Engineer: The target is a protein phosphatase 2C domain-containing protein from Chloroflexota, possibly just one domain of it: MLSIRVQWLPKAGNRDDEYEDATWPERSLTATQSVVRCAVADGATESAFAAAWAQQLVRAYGRGAFDNDEWPRELARQQVAWQTAVGAKALPWYAEEKVRSGAFAALLGVTFGAATNDDSHNARPWQALAVGDCALFHVRSDDLLTGFPAIDSAFFTGRPLLIGSTPAGNAGLAAQMRRTSGSFRPGDRLYLVSDALGQWWMHEIERGAMPWNQIDGALARRRRGFGSWINALRRAGQMRNDDVTLLRVTWLER

The starting design is a 65-residue minibinder: MSPEEVDARLAELQRRHSGIMSPEHLREVLAAQGLTPEEQAQVVERVRRYSAERGHSDAVLRIRR

Predicted complex (target, then binder):
Amino acid sequence: MLSIRVQWLPKAGNRDDEYEDATWPERSLTATQSVVRCAVADGATESAFAAAWAQQLVRAYGRGAFDNDEWPRELARQQVAWQTAVGAKALPWYAEEKVRSGAFAALLGVTFGAATNDDSHNARPWQALAVGDCALFHVRSDDLLTGFPAIDSAFFTGRPLLIGSTPAGNAGLAAQMRRTSGSFRPGDRLYLVSDALGQWWMHEIERGAMPWNQIDGALARRRRGFGSWINALRRAGQMRNDDVTLLRVTWLER
Amino acid sequence: MSPEEVDARLAELQRRHSGIMSPEHLREVLAAQGLTPEEQAQVVERVRRYSAERGHSDAVLRIRR
């Protein structure tokens, strides 16, 4: 069984209903399926209805919309759905240009396959894809096995290509979609994070620290553990003030 | 492995993967592809040189160009 922990905190100064990231699953749960999908999306703050677009993307990932070469058709269906839902709203004239420009979001998804016996280890193969600057980290014992798609902390300072809610916003998307794969074992941890947390993670790696120890410590605390930890990092100038999203996968042995 | 075979393996890794891998994880990937420990060491060293030329540490190997 895979244990999925989800925690988030809006940008400081924003209310919970102004949070524009999304996850799949939306809340912490235990997954028992032979195929498990997890995703994080980071809605672009200044685009119209970015939270709705981020939610559509992670839900589409969770349904397997990105599993094969049919994903452009599945994305087009989500774009139509977004445009239809937004078009049904009574909007003032000055919102028309924002709606016409569309929403944008980063997406990172991971898919775990069925358990196998991999060289005397019980294991689950996994595959990931990403557009934009969400990040995946795979940890075993005290080692970072994989970081994806980021290669250093500077990765998070750029202006990445994002997935648009209109076809016009997605030129070159297939060429910008990044992929990787690995093998998940009991005792491993796999983290999906939005860009503020990913940037902090890579800074910690670069200074020789083990950022998973802080995350795991914060998740082990009672209700205020995650929020208090993020706020402390923000006050210390160690984390950019943006929505923060964490999804951690662990393996519960039978 | 010849130097040409090692370079071809690096190029294959870069096509299939983005981001970073530890040397231990890279050896596991190469072992799953049927490489001997000696062949694994050759590819790991080639990836380490690639990463070092770009300023990354030995503990974290850059796979993507």

How does it sit?

Analyst: The structures and outcomes here are all predictions, with no measured affinities behind them. Residues numbered above 100 are the target's, and the rest are the binder's. A binder loop lies along the target's strands, with backbone hydrogen bonds from S18 to R179, I20 to G147 and S22 to L145, while H17 hydrogen-bonds to T180. From the binder's second helix, H25 rests on L145 and E28 forms salt bridges with R140 and R185. Farther along, R62 leans on I151.

Engineer: What does G19V+I20L do in the first trial?

Analyst: Computed binding goes down sharply. G19 only grazes the target from G147 to I151, while I20 nestles against G147 and I151. The variant has no reliable placement. Replacing a flexible glycine with branched valine may distort the loop, but either swap could be responsible.

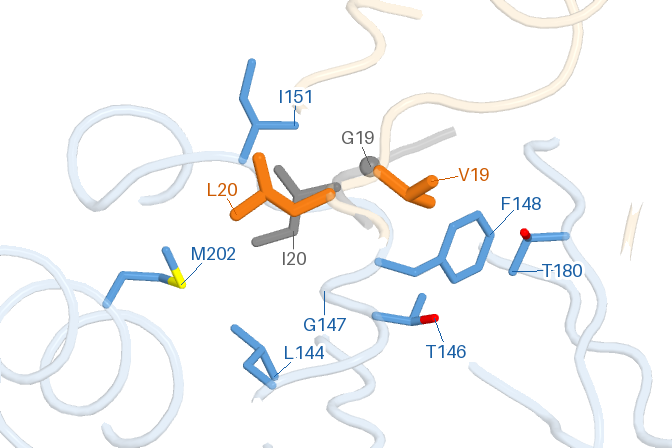
G19V+I20L near target G147, F148 and I151, with old side chains gray, new ones orange and target residues blue. Only one of the repeated predictions is pictured each time, with dashes for its possible hydrogen bonds; the text counts only contacts that most of the models share.

Engineer: And I20N+S22Y?

Analyst: That is a far poorer predicted binder. I20 and S22 normally hold the loop against target G147 and L145, and the variant finds no convincing pose. Polar asparagine may suit the I151 surface badly, or tyrosine may be too bulky.

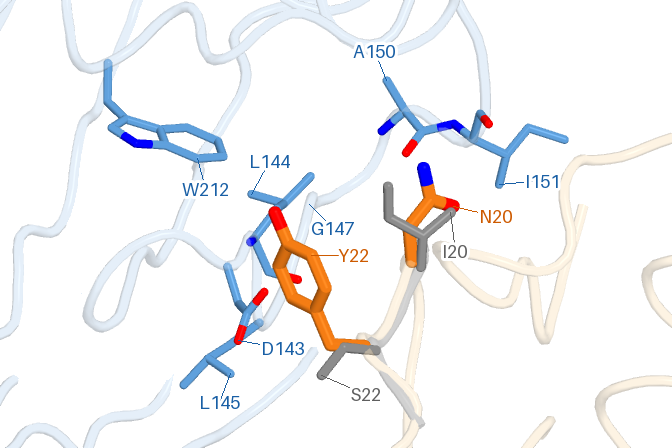
I20N+S22Y overlaid on the parent's pose, near target L145, G147 and I151.

Engineer: What about E28I alone?

Analyst: It is predicted to be severely damaging. Isoleucine cannot make the glutamate's salt bridges to target R140 and R185, and the binder's position becomes uncertain. That suggests the negative charge anchors the second helix.

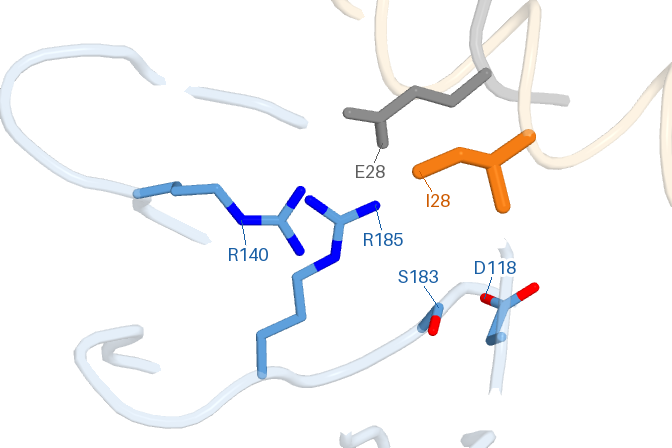
E28I beside target R140, S183 and R185.

Engineer: How does S18Y+S22P fare?

Analyst: It underperforms badly in silico. Both serines bond to the target through their backbones, and no dependable pose remains without them. Proline lacks a backbone amide hydrogen, and tyrosine might crowd target F148 and R178, but their effects cannot be separated.

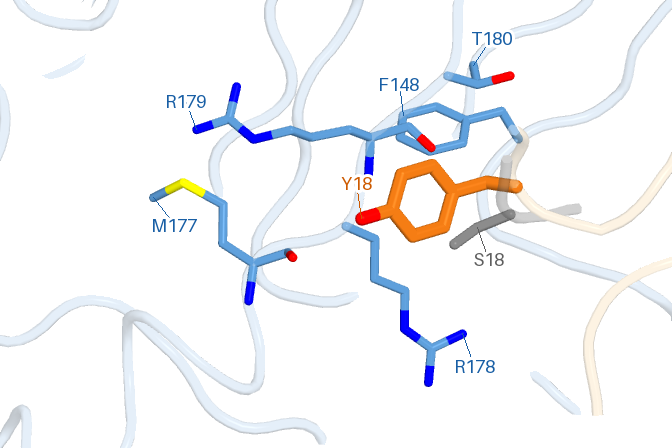
S18Y overlaid on the parent's pose, near target F148, R178 and R179.

Engineer: And S22E+E28K?

Analyst: The pair is predicted to be very harmful. The binder has no settled placement. Lysine would face target R140 and R185 with a repelling charge, though replacing the serine against L145 may also matter.

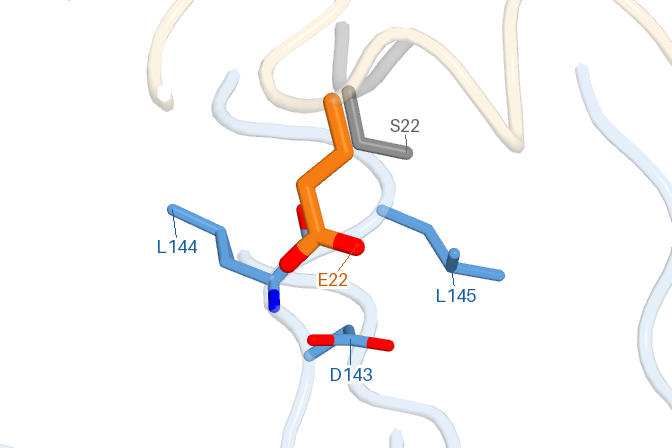
S22E overlaid on the parent's pose, near target D143, L144 and L145.

Engineer: What happens with H17S?

Analyst: It gives a poorer predicted binder, so the starting design is still the parent sequence. Serine may be too short to reach target T180 as histidine does, but the pose is too uncertain to tell.

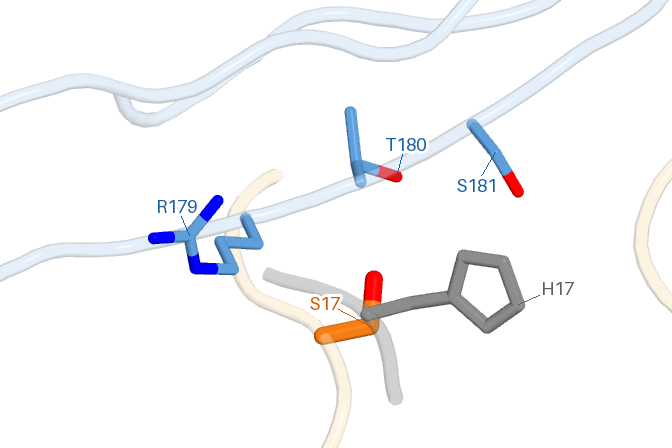
H17S beside target R179, T180 and S181.

Engineer: What about R16D+H56E?

Analyst: It outperforms the start in silico and becomes the parent sequence. Position 16, in the first helix, only brushes target R179 and T180 with either residue. H56 skims I151 and D152, whereas E56 has no consistent partner. Elsewhere, I20 gains packing on L144, R64 meets I151, and R65 bonds to the backbone of A175. Removing a positive charge near R179 might help, but neither swap is isolated.

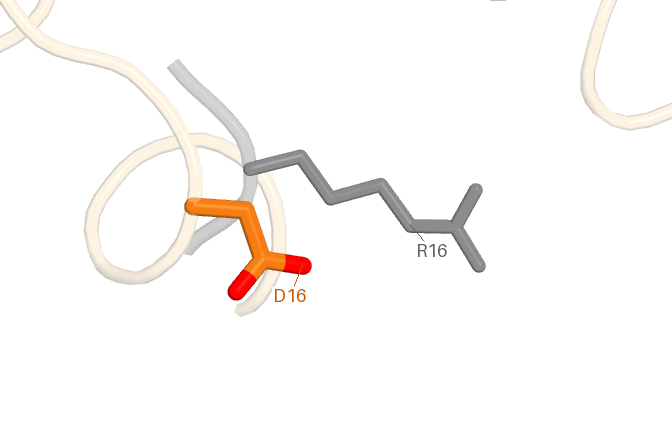
R16D, with no target residue near enough to draw.

Engineer: And H25Q on that parent?

Analyst: Computed binding goes down, and the swap is dropped. H25 lies against target L145 and T146, hydrogen-bonding to T146 and the S181 backbone. Glutamine keeps only the L145 contact. H17's packing on T180 and R65's bond to A175 also go, so the cost may not be purely local.

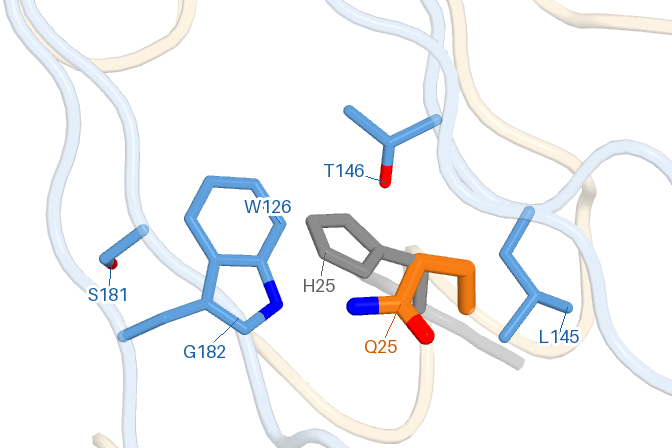
H25Q among target L145, T146 and S181.

Engineer: How does D16T do?

Analyst: It makes a far better predicted binder and is carried forward. Threonine, like aspartate, hardly reaches target R179 and T180. However, H17 moves its hydrogen bond from T180 to S181, S22 gains one to the L145 backbone, and I20 leaves L144. An indirect adjustment of the loop is plausible, since position 16's own contacts do not explain the gain.

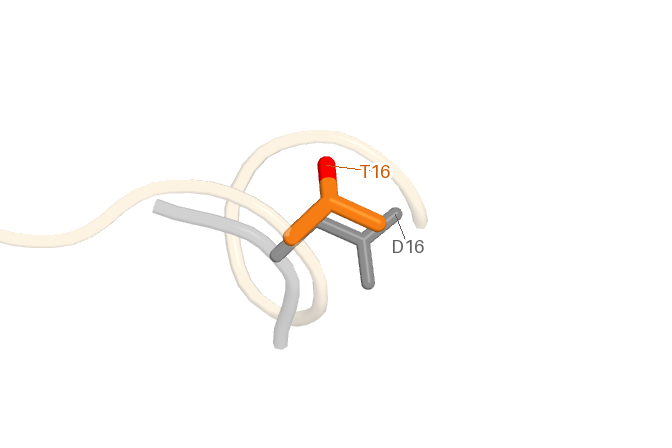
D16T, with no target residue near enough to draw.

Engineer: What about H25A+R62L?

Analyst: Together they are predicted to be advantageous, and both join the parent sequence. Alanine stays on target L145 but gives up T146 and the bond to S181. Leucine stays on I151 without arginine's salt bridge to D152. S18 also loses its packing on F148 and R178, and I20 a backbone bond to T146. These losses do not explain an improvement. Nonpolar side chains may suit L145 and I151, though neither swap can take the credit alone.

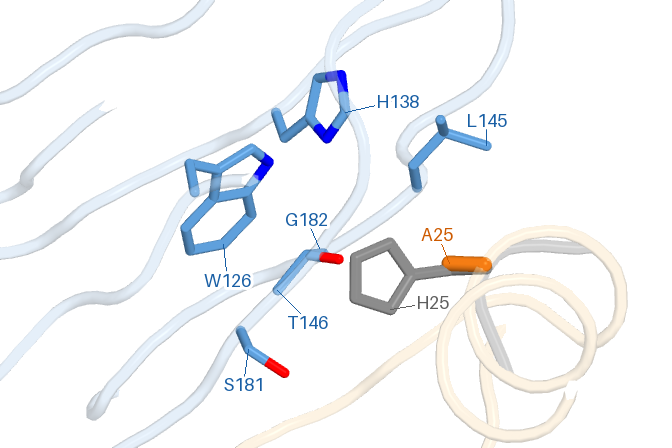
H25A among target L145, T146 and S181.

Engineer: And V60Q?

Analyst: It is predicted to be tolerated, with no clear gain, and is not kept. Glutamine settles against target L144, which valine scarcely reaches, but binder E24 comes near the like-charged D143. The effects may offset each other.

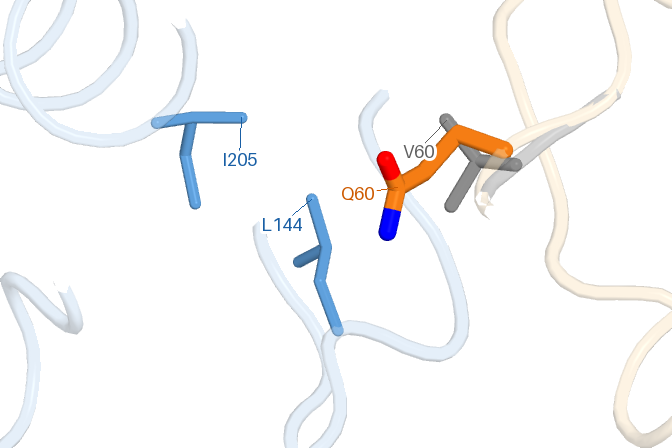
V60Q near target L144 and I205.

Engineer: What does H17R+E24K do?

Analyst: Computed binding drops steeply. H17 lies against target T180 and S181 and bonds to S181, whereas arginine only bonds to the S181 backbone. In this parent, E24 forms a salt bridge with R140 and rests on L145, while lysine merely grazes D143. S22 loses its L145 packing, although S18 regains F148. Both swaps could contribute.

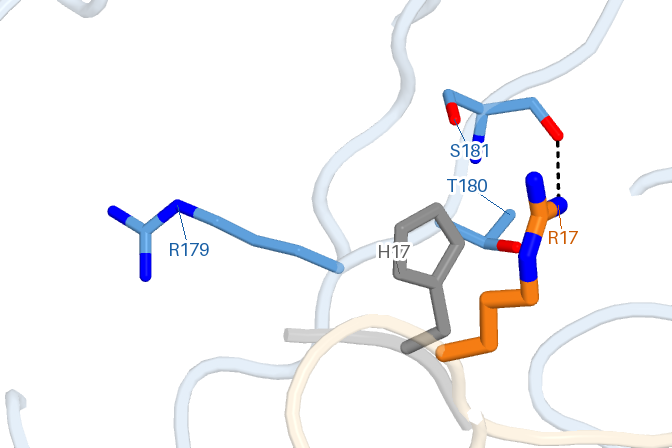
H17R beside target R179, T180 and S181.

Engineer: How about S2T+V60Q?

Analyst: Computed binding is about level, so the parent sequence stays. Neither residue at position 2 has a lasting target contact. Q60 again meets target L144, with E24 again close to D143.

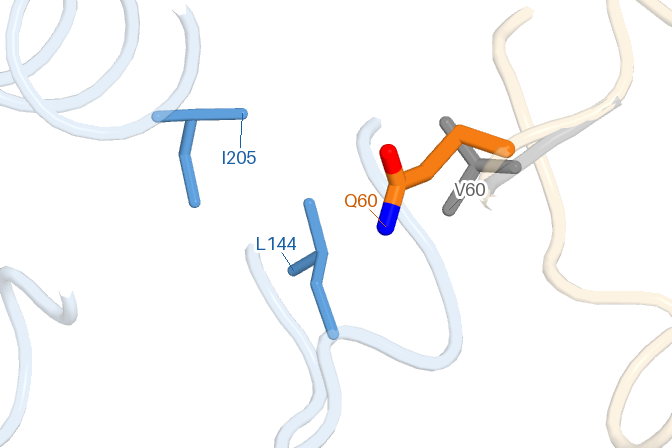
V60Q with target L144 and I205.

Engineer: And E24W+E28S?

Analyst: This is a much poorer predicted binder. The swaps remove the acids that pair with target R140 and R185, and no trustworthy pose emerges. Lost charge pairing is a likely cause, and tryptophan's bulk may add to it.

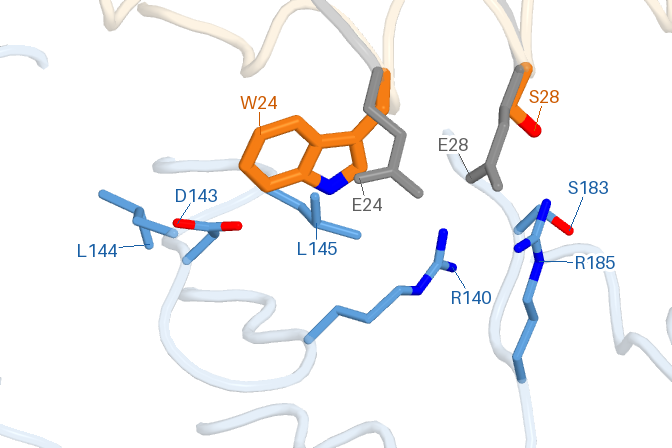
E24W+E28S overlaid on the parent's pose, near target R140, L145 and R185.

Engineer: What comes of S22Q+A25E?

Analyst: It is predicted to be highly damaging. Small S22 and A25 both sit against target L145, and the variant cannot be placed with confidence. Longer polar side chains, one of them charged, may fit poorly around that leucine.

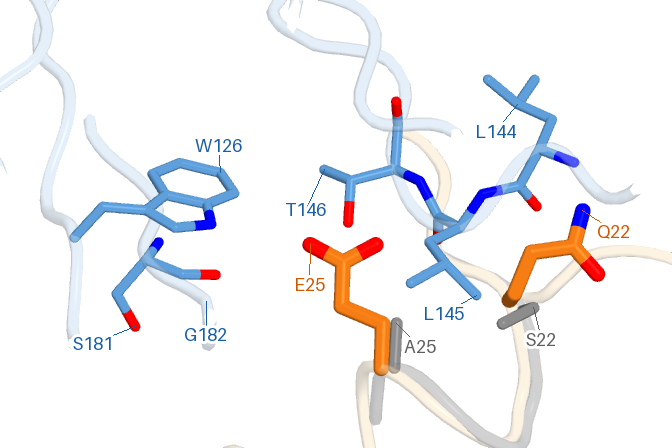
S22Q+A25E overlaid on the parent's pose, near target L145, T146 and S181.

Engineer: What does H17R do by itself?

Analyst: It underperforms by a wide margin in silico. Arginine hydrogen-bonds to target T180 and S181 but lacks histidine's packing there. S18 regains F148 and R178, while E24 approaches D143. Since serine also fares worse here, the fit of the histidine ring may matter more than extra hydrogen bonds.

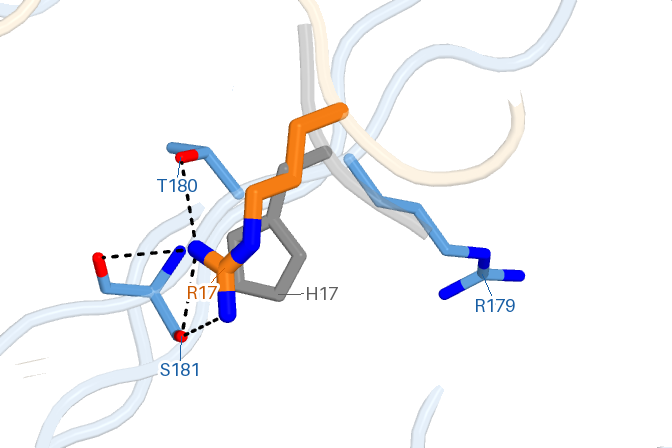
H17R with target R179, T180 and S181.

Engineer: And G19H+S22L?

Analyst: The combination is predicted to be strongly harmful. Unlike glycine, H19 presses against target G147, F148 and T180, bonding to T180 and the G147 backbone. L22 keeps serine's backbone bond to L145 and spreads onto D143 and L144. But S18 loses its backbone bond to R179, H17 its packing on S181, and R65 its contact with I151. The added bulk may push the loop out of alignment.

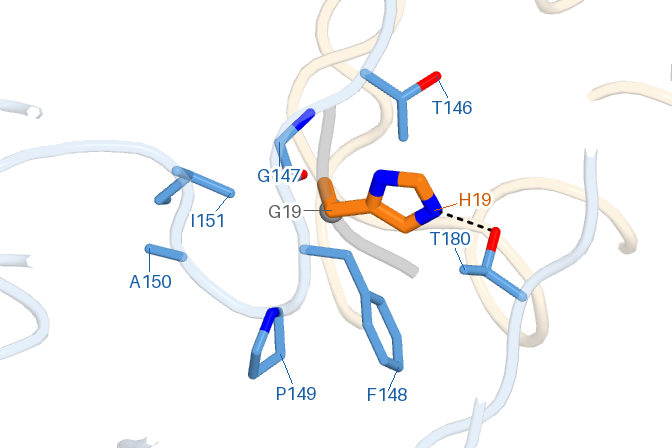
G19H among target G147, F148 and T180.

Engineer: What about V60A?

Analyst: It is predicted to be harmless but no help, and is not kept. Valine's faint touch on target L144 disappears, suggesting that it contributes little.

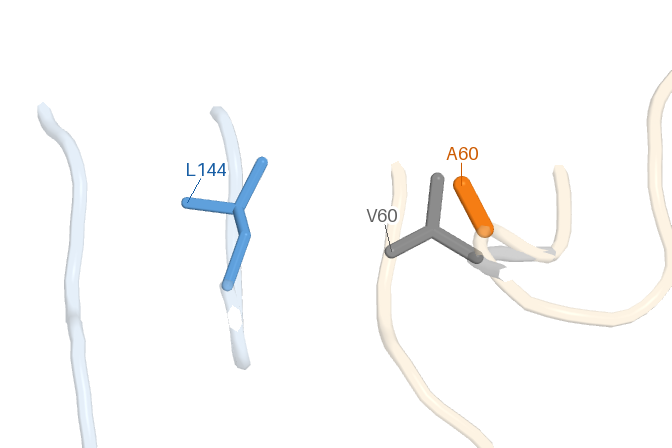
V60A near target L144.

Engineer: Which design comes out best overall?

Analyst: The one carrying R16T+H25A+H56E+R62L, a far better predicted binder than the start, with a confidently modelled interface: MSPEEVDARLAELQRTHSGIMSPEALREVLAAQGLTPEEQAQVVERVRRYSAERGESDAVLLIRR

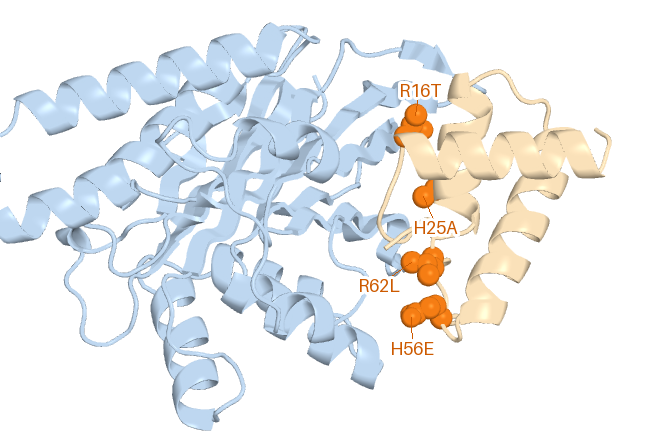
The whole final complex, with the target pale blue, the binder pale orange and side chains that differ from the start as orange spheres.

Engineer: So what does this target want from a binder?

Analyst: The predictions favor a loop whose backbone at S18, I20 and S22 pairs with target R179, G147 and L145, with histidine at 17 against T180 and S181. They favor keeping 18, 19 and 22 small and isoleucine at 20, although that evidence comes from paired swaps. Target R140 and R185 call for acidic partners, most clearly E28 and probably E24.

Alanine at 25 on L145 and leucine at 62 on I151 are favored as a pair. Threonine is the best residue tried at 16 despite little contact, and position 60 is permissive. E56 ends up near the like-charged D152 and has no demonstrated benefit of its own.

The predictions argue against removing or reversing the acidic charges facing the arginines, putting serine or arginine at 17 or glutamine at 25, and adding bulk or proline to the pairing loop, even where a larger side chain makes new contacts.